# Mutational analysis of a minibinder against a PSTPIP2-like protein

The target was proline-serine-threonine phosphatase-interacting protein 2-like from Otomorpha, possibly a single domain of it.

Target sequence: MEDFREKQKETRKKTEHQMDALHKQKATQYKKTIEFKKTYEQKCRDKEEAEQNMNRNATTSSVKQQEKLYSKTQQAKNSAEEADNMYNSNVCLLGKIREDGRNEYVKSM

Starting binder: SDELRSLGDQVLSVLEENGVDPNKIQEVRDMIERSIAILDSSPSEDPRLEPEKKIDYLFDRILRAAQIIKEEAAAAAAHN

The predicted pose of the binder on its target:
């Protein structure tokens, strides 16, 4: 009885430590993922503004100015795509952390 | 819902291997199925990040319940 209770205590302490570590790792990654979400949203707004600026000037500006606005719009599209990829990768990492943590936790049960 | 089902299968297997009472295993199975139903029926405005929060919550509930039931079964076996 005493030996069983001591062993059960050690097992519970280990699993609580593993769960706490998982929660801390997830919290850190979640904060990081929120920052990528904010960046993605900003890049999408920048892209929309560039597209609107290009459209507003489509009939009233010089050919040289139109080419400059098109180039700026293309840069904004590329930046939004990169931010989209980074946001998505960091969301996927949340799932990866959970999966790895699950495998460790279930093994120690 | 695939992830919760995978977790559920793993957890139920551990409980079966540890000789847990079939009625208690069924309680955990029912909890898993209810959790999947909650996730499948939940609308989401943010299809990327919001589901992660929901899955984390349900994931934790399943693991906690399974751990308690396993510990109760081990304690009962130790008294015999």
């Amino acid at each position: 009885m005493e030996d069983f209770r001591e062993k059960q205590k050690e097992t519970r302490k280990k699993t609580e430590h593993q769960m706490d570590a998982l929660h801390k790792q997830k919290a850190t990654q979640y904060k990081k993922t929120i920052e990528f979400k904010k960046t993605y949203e900003q890049k999408c707004r920048d892209k929309e503004e560039a597209e609107q600026n290009m459209n507003r000037n489509a009939t009233t500006s010089s050919v040289k100015q139109q080419e400059k606005l098109y180039s700026k719009t293309q840069q904004a599209k590329n930046s939004a795509e990169e931010a989209d990829n980074m946001y998505n990768s960091n969301v996927c990492l949340l799932g990866k952390i959970r999966e790895d943590g699950r495998n460790e936790y279930v093994k120690s049960m | 819902s695939d992830e919760l089902r995978s977790l559920g299968d793993q957890v139920l297997s551990v409980l079966e291997e540890n000789g847990v009472d079939p009625n208690k295993i069924q309680e955990v199975r029912d909890m898993i199925e209810r959790s999947i139903a909650i996730l499948d029926s939940s609308p989401s405005e943010d299809p990327r990040l919001e589901p992660e929060k929901k899955i984390d919550y349900l994931f934790d509930r399943i693991l906690r319940a399974a751990q308690i039931i396993k510990e109760e079964a081990a304690a009962a076996a130790a008294h015999n």

All structures and binding outcomes here were predicted by computer, not measured.

## F59L and L63W

The mutant carrying F59L and L63W, in binder helix 3, ranked lower than the starting design, the first incumbent. The smaller leucine at 59 kept the target's R98 but lost R102, while tryptophan at 63 added target M19 to its packing on Y105. Several polar contacts elsewhere disappeared, which may have outweighed that gain.

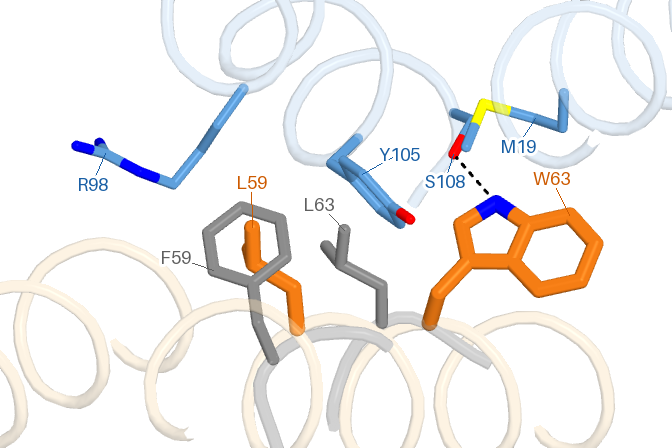
L63W and F59L near target M19, R98 and Y105, with old side chains gray (overlaid on the new pose), new ones orange and target residues blue. The close-ups each come from a single predicted structure, whose polar contacts are dashed; some don't hold up in repeat predictions, and the text doesn't count them.

## E3D and L7I

Together, E3D and L7I in helix 1 were predicted to be damaging. Aspartate preserved the salt bridge to target R98 but lay near the like-charged E99. Leucine had packed against target R102, which the branched isoleucine only grazed.

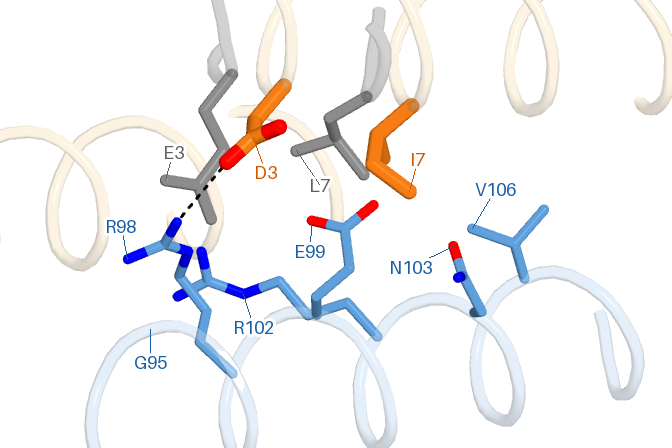
E3D and L7I beside target R98, E99 and R102.

## Q10E and H79S

Q10E and H79S were predicted to be tolerated, leaving the incumbent in place. In helix 1, glutamate turned a hydrogen bond with target R102 into a salt bridge but gave up packing on V106. Near the binder's C-terminus, serine lost the histidine's contact with target M1, at no evident net cost.

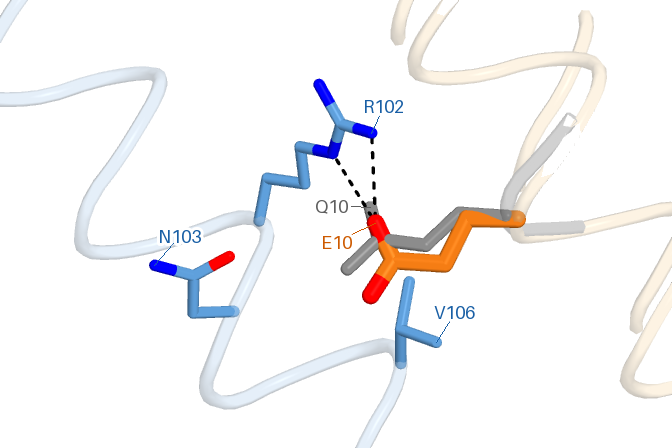
Q10E with target R102, N103 and V106.

## R48D and L63I

With R48D and L63I, the design ranked lower. Reversing the charge at loop position 48 removed a salt bridge to target D84, although contact with Y87 survived. Isoleucine at 63 reached target M109 as well as Y105, but binder I55 and F59 both left target R98.

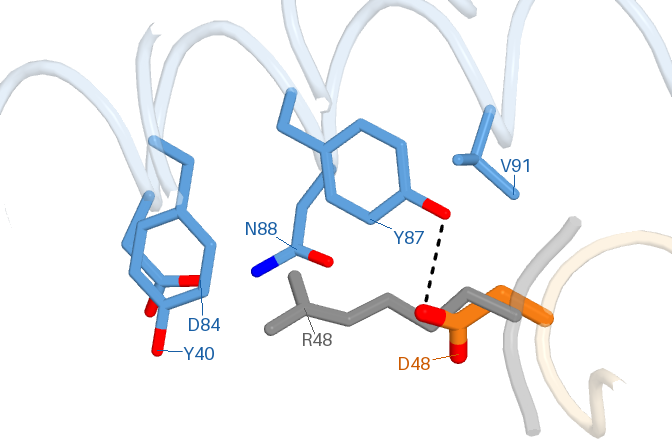
R48D near target D84, Y87 and N88.

## E3D and E52Q

The pairing of E3D and E52Q ranked higher and became the incumbent. Binder D3 both bridged to and packed on target R98. In helix 3, glutamine at 52 exchanged salt bridges with target K26 and R98 for hydrogen bonds to R98 and Y30, and packed on V91 as well as L94. A neutral amide may suit this partly hydrophobic patch, though E52Q was not tested alone.

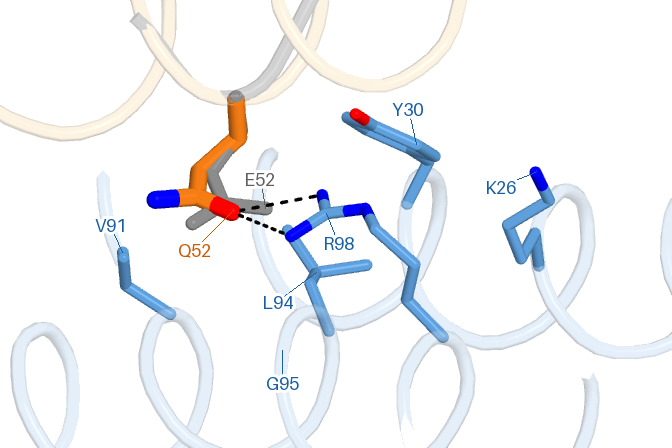
E52Q among target Y30, V91, L94 and R98.

## L7F, D60K, K70R and A74V

L7F, D60K, K70R and A74V were predicted to be severely damaging in combination. Three kept their packing partners, but lysine at 60, in helix 3, lost the aspartate's bonds to target H23 and K26, plausibly through repulsion by K26. Binder D3 also let go of target R98.

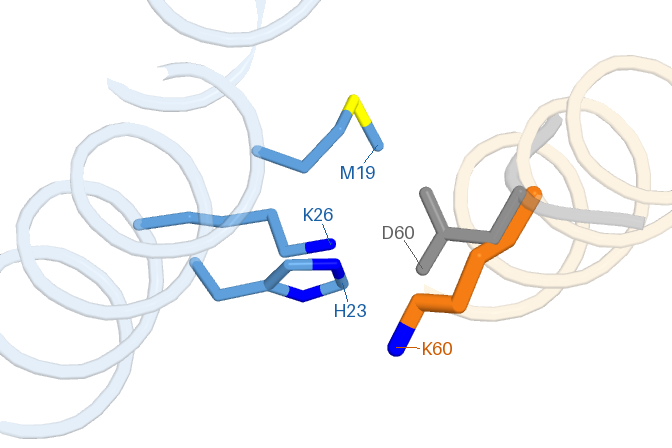
D60K opposite target M19, H23 and K26.

## V11F, R48E, A66H and A74H

The mutant combining V11F, R48E, A66H and A74H ranked far lower, and no reliable complex emerged. Glutamate put a negative charge where arginine had paired with target D84, while the other mutations enlarged small side chains near target M109 or F4. Repulsion and crowding were both possible causes.

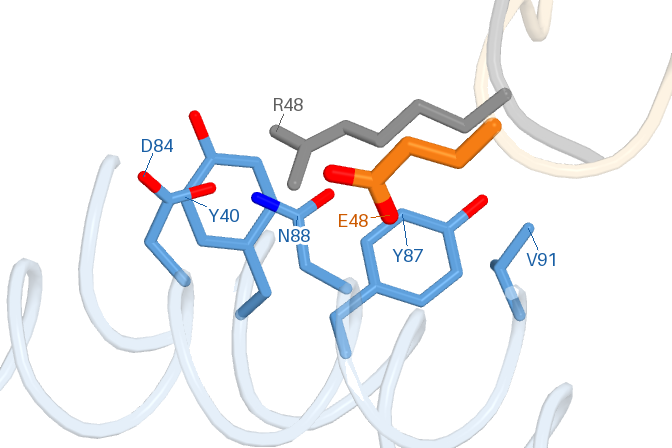
R48E overlaid on the incumbent's pose, near target D84, Y87 and N88.

## Q52N and A75F

Q52N with A75F, both in helix 3, ranked far below the incumbent. Asparagine, one methylene shorter, still hydrogen-bonded to target R98 but no longer packed on V91 or L94, suggesting that reach mattered. Phenylalanine gained packing on target M1, F4 and R5, while binder Q10 lost its bonds to target R102 and N103.

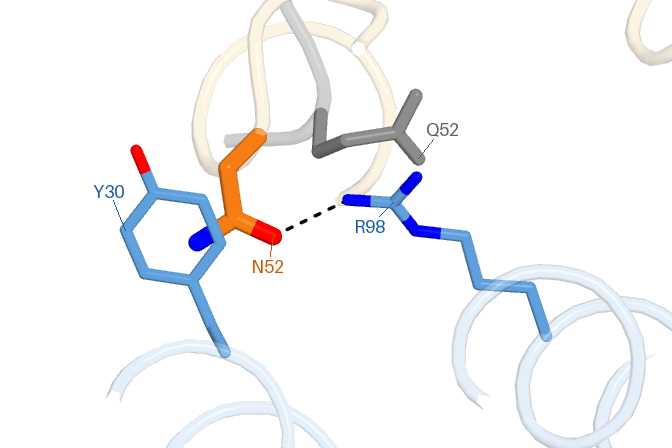
Q52N with target Y30 and R98, the old binder overlaid on the new pose.

## K53T, D56E, L63M and E71K

Four helix 3 mutations, K53T, D56E, L63M and E71K, were jointly predicted to be advantageous and were carried forward. The pose shifted. Position 53 left target Y30 to hydrogen-bond with R98, and the longer E56 bridged target K26 and R102 instead of K26 and R98. Flexible methionine traded target M19 for V106 and M109 while keeping Y105. Position 71 lost its bonds to target Q8 and R12, so these appeared dispensable. No single mutation could be credited.

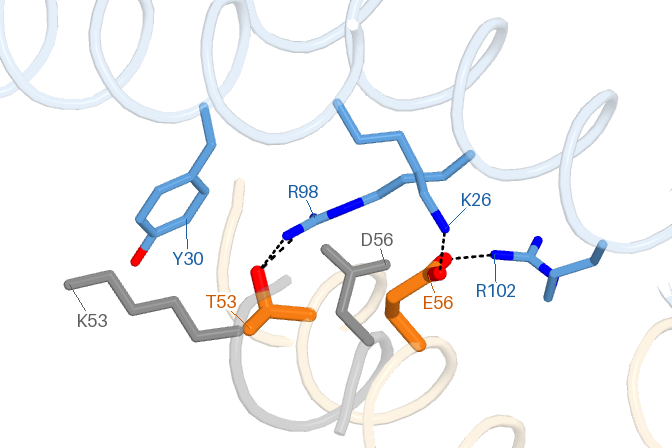
D56E and K53T with target K26, Y30, R98 and R102.

## R48Q, Q52E, E56D and M63L

Introducing R48Q alongside the reversions Q52E, E56D and M63L was predicted to be strongly damaging. Position 48 retained only its hydrogen bond to target N88. Glutamate at 52 gained a salt bridge to target R102 but left V91, L94 and R98. Aspartate at 56 kept the same partners, whereas leucine at 63 held only target Y105.

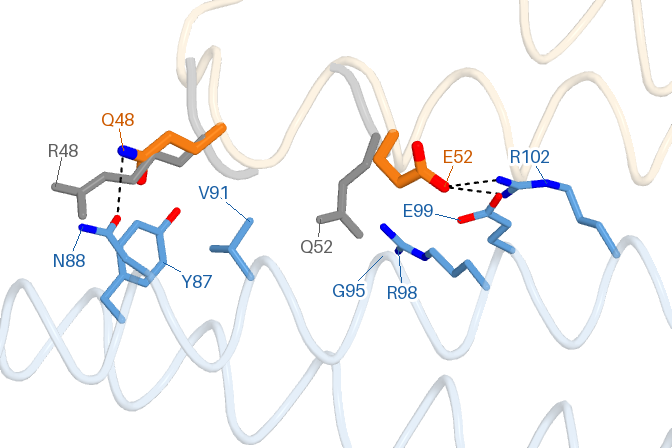
R48Q and Q52E near target N88, V91, G95 and R102.

## D3E and L7I

The D3E and L7I mutant ranked level with the incumbent, which was retained. Either acid at position 3 paired with target R102 despite the nearby E99. Isoleucine lost R102 but packed on target N103 and V106, perhaps explaining why it fared better than in the earlier pose.

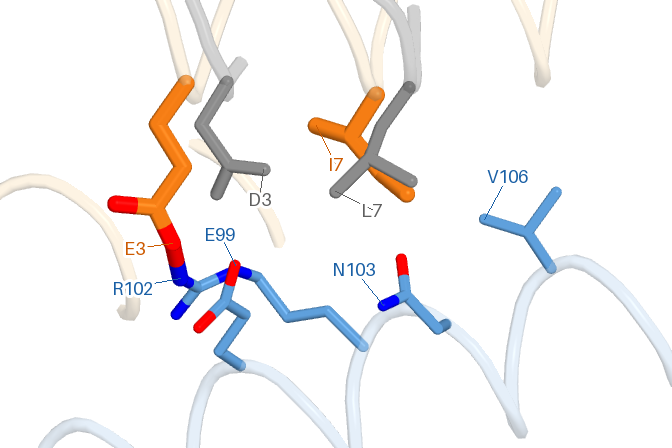
L7I and D3E with target E99, R102, N103 and V106.

## L49F, F59M, M63F and K70R

L49F, F59M, M63F and K70R, all in helix 3, produced a much lower-ranking mutant. Phenylalanine at 49 extended its packing from target T33 to Y30, I34 and L94. However, positions 59 and 63 both lost target V106, and arginine at 70 lost the hydrogen bond to the M109 backbone. Extra packing at one end apparently could not offset losses at the other.

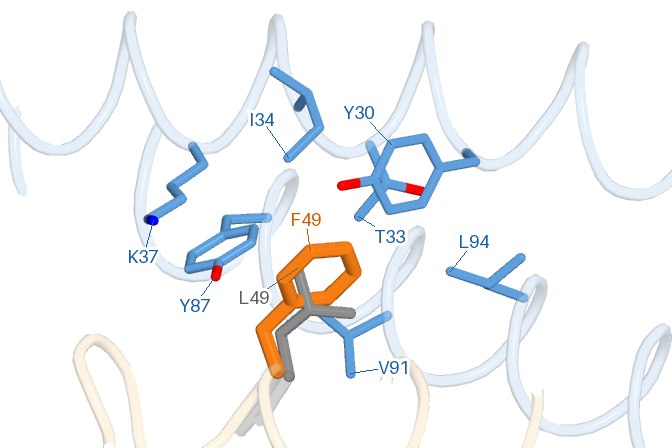
L49F against target Y30, T33, I34 and L94.

## V14W, D46E, R48E and I55D

For V14W, D46E, R48E and I55D, the prediction was severe damage. Tryptophan stayed on target M109 and aspartate at 55 gained a salt bridge to R102. The binder loop, however, largely disengaged: E46 lost target K37 and Y87, and E48 kept only V91. Even with its charge conserved, position 46 did not hold its contacts.

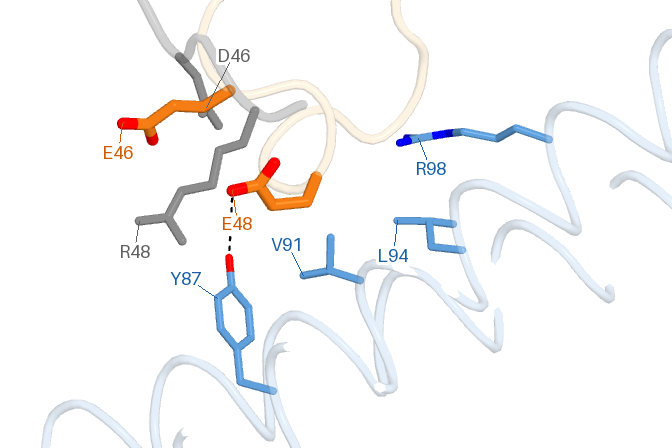
R48E and D46E near target Y87 and V91, the old binder overlaid on the new pose.

## L7W, L49Y, F59Y and M63F

The aromatic set L7W, L49Y, F59Y and M63F ranked far lower. The pose moved, with W7 hydrogen-bonding to the backbone of target R102 and Y49 leaving T33 for K37. Binder Y59 lost target Y105 and V106, and F63 lost V106, suggesting that these rings fitted the hydrophobic patch poorly.

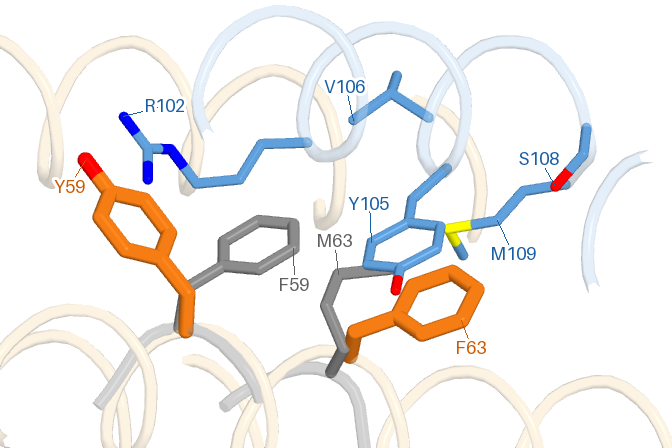
M63F and F59Y near target R102, Y105, V106 and M109.

## V11F and R48L

V11F and R48L together were predicted to be very damaging, leaving the binder without a dependable placement. Leucine could not reproduce arginine's polar bonds to target D84 and N88. In helix 1, phenylalanine may have been too large for valine's place against target V106 and M109.

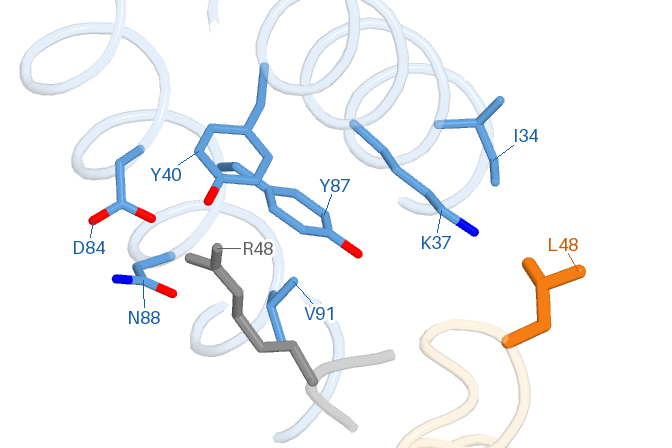
R48L overlaid on the incumbent's pose, near target D84, Y87 and N88.

## L15Q, D46I, L49Q and F59Y

A mutant with L15Q, D46I, L49Q and F59Y ranked far lower and yielded no trustworthy pose. Isoleucine removed the carboxylate that had bound target K37 and Y87. The other mutations added polar groups near target M109, T33 and Y105. Their separate effects could not be resolved.

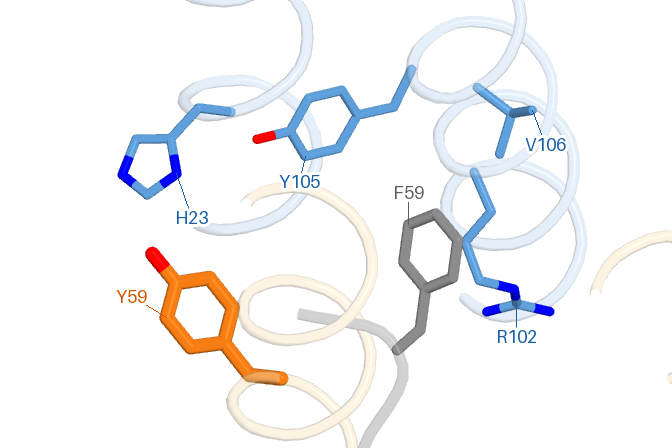
F59Y overlaid on the incumbent's pose, near target R102, Y105 and V106.

## L7I, Q10G, T53F and E56D

Combining L7I, Q10G, T53F and E56D sent the design far down the ranking. Binder positions 7, 10 and 11 all lost target V106, and glycine may also have destabilized helix 1. Phenylalanine replaced threonine's hydrogen bond to target R98 with packing on Y30 and R98, while the shorter D56 bridged R98 and R102 but lost K26.

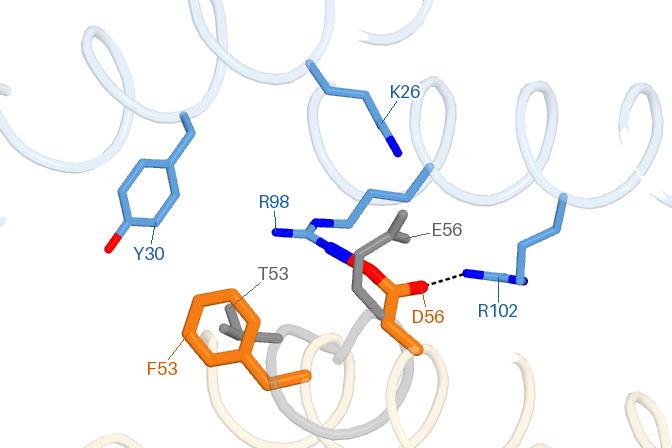
E56D and T53F with target K26, Y30, R98 and R102.

## D3E, P51A, T53F and M63L

D3E, P51A, T53F and M63L were predicted to do severe damage, and the complex could not be modelled with confidence. D3E had been tolerated earlier, and binder P51 had no stable target contact. Losing threonine's bond to target R98 or methionine's reach to V106 and M109 may have contributed, but the cause remained unclear.

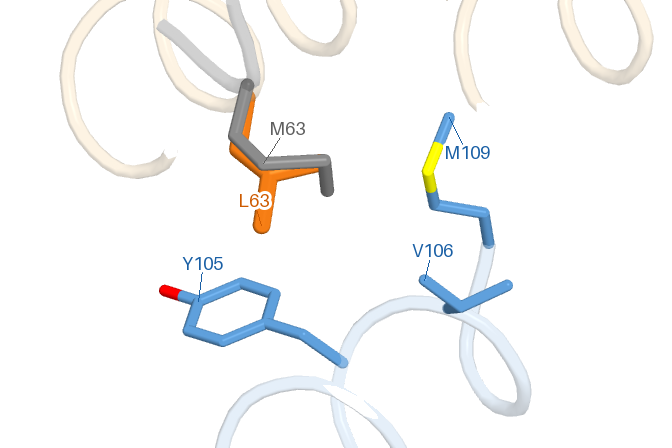
M63L near target Y105, V106 and M109.

## Q10M and R48P

Q10M with R48P ranked much lower, again with no credible binding pose. Methionine replaced a glutamine that had packed on target V106. Proline removed the arginine that had spanned target D84, Y87, N88 and V91, and probably constrained the loop as well.

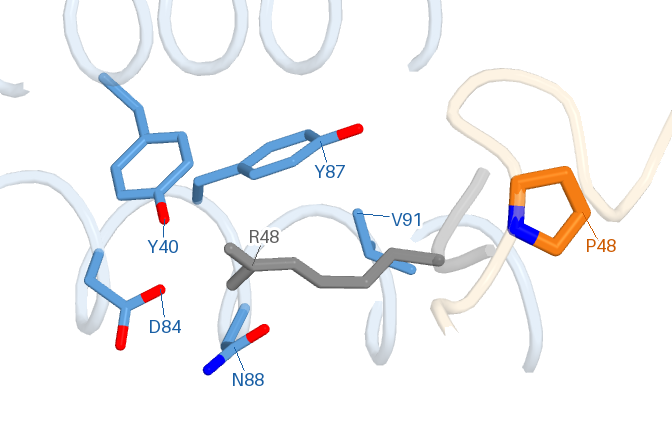
R48P overlaid on the incumbent's pose, near target D84, Y87, N88 and V91.

## The final design and the target's preferences

The best design carried E3D, E52Q, K53T, D56E, L63M and E71K. It ranked far higher than the start, with a confidently predicted interface.

Final binder: SDDLRSLGDQVLSVLEENGVDPNKIQEVRDMIERSIAILDSSPSEDPRLEPQTKIEYLFDRIMRAAQIIKKEAAAAAAHN

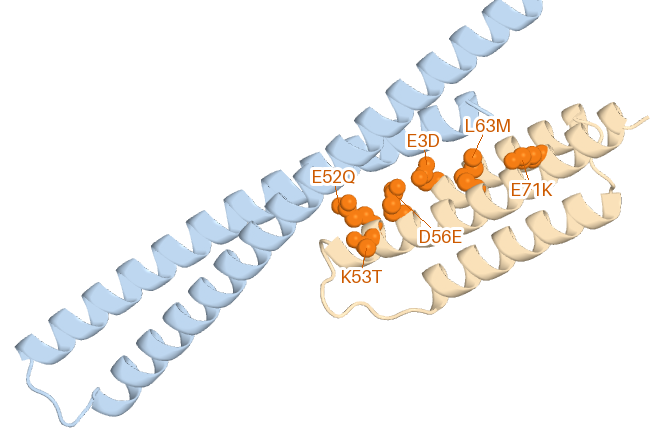
The final complex, with the target pale blue, the binder pale orange and mutated side chains as orange spheres.

The predictions favored three areas of contact, although mutations always came in groups and individual preferences remained inferences. In the binder loop, these were aspartate at 46 for target K37 and Y87, and arginine at 48 for target D84 through V91. Every mutant that replaced R48 ranked lower.

Along the target's basic stretch of K26, R98 and R102, the favored binder residues were either acid at 3, glutamate at 56 and a small hydrogen-bonding threonine at 53. Position 52 did best with glutamine, neutral and long enough to reach target L94.

On the hydrophobic patch of target Y105, V106 and M109, the predictions favored binder F59 and M63, supported by leucine or isoleucine at 7 and valines at 11 and 14, with K70 bonding to the target's M109 backbone. They argued against stripping the loop of its charged contacts, shortening Q52, or adding aromatic bulk at binder positions 7, 11, 49, 53 and 63.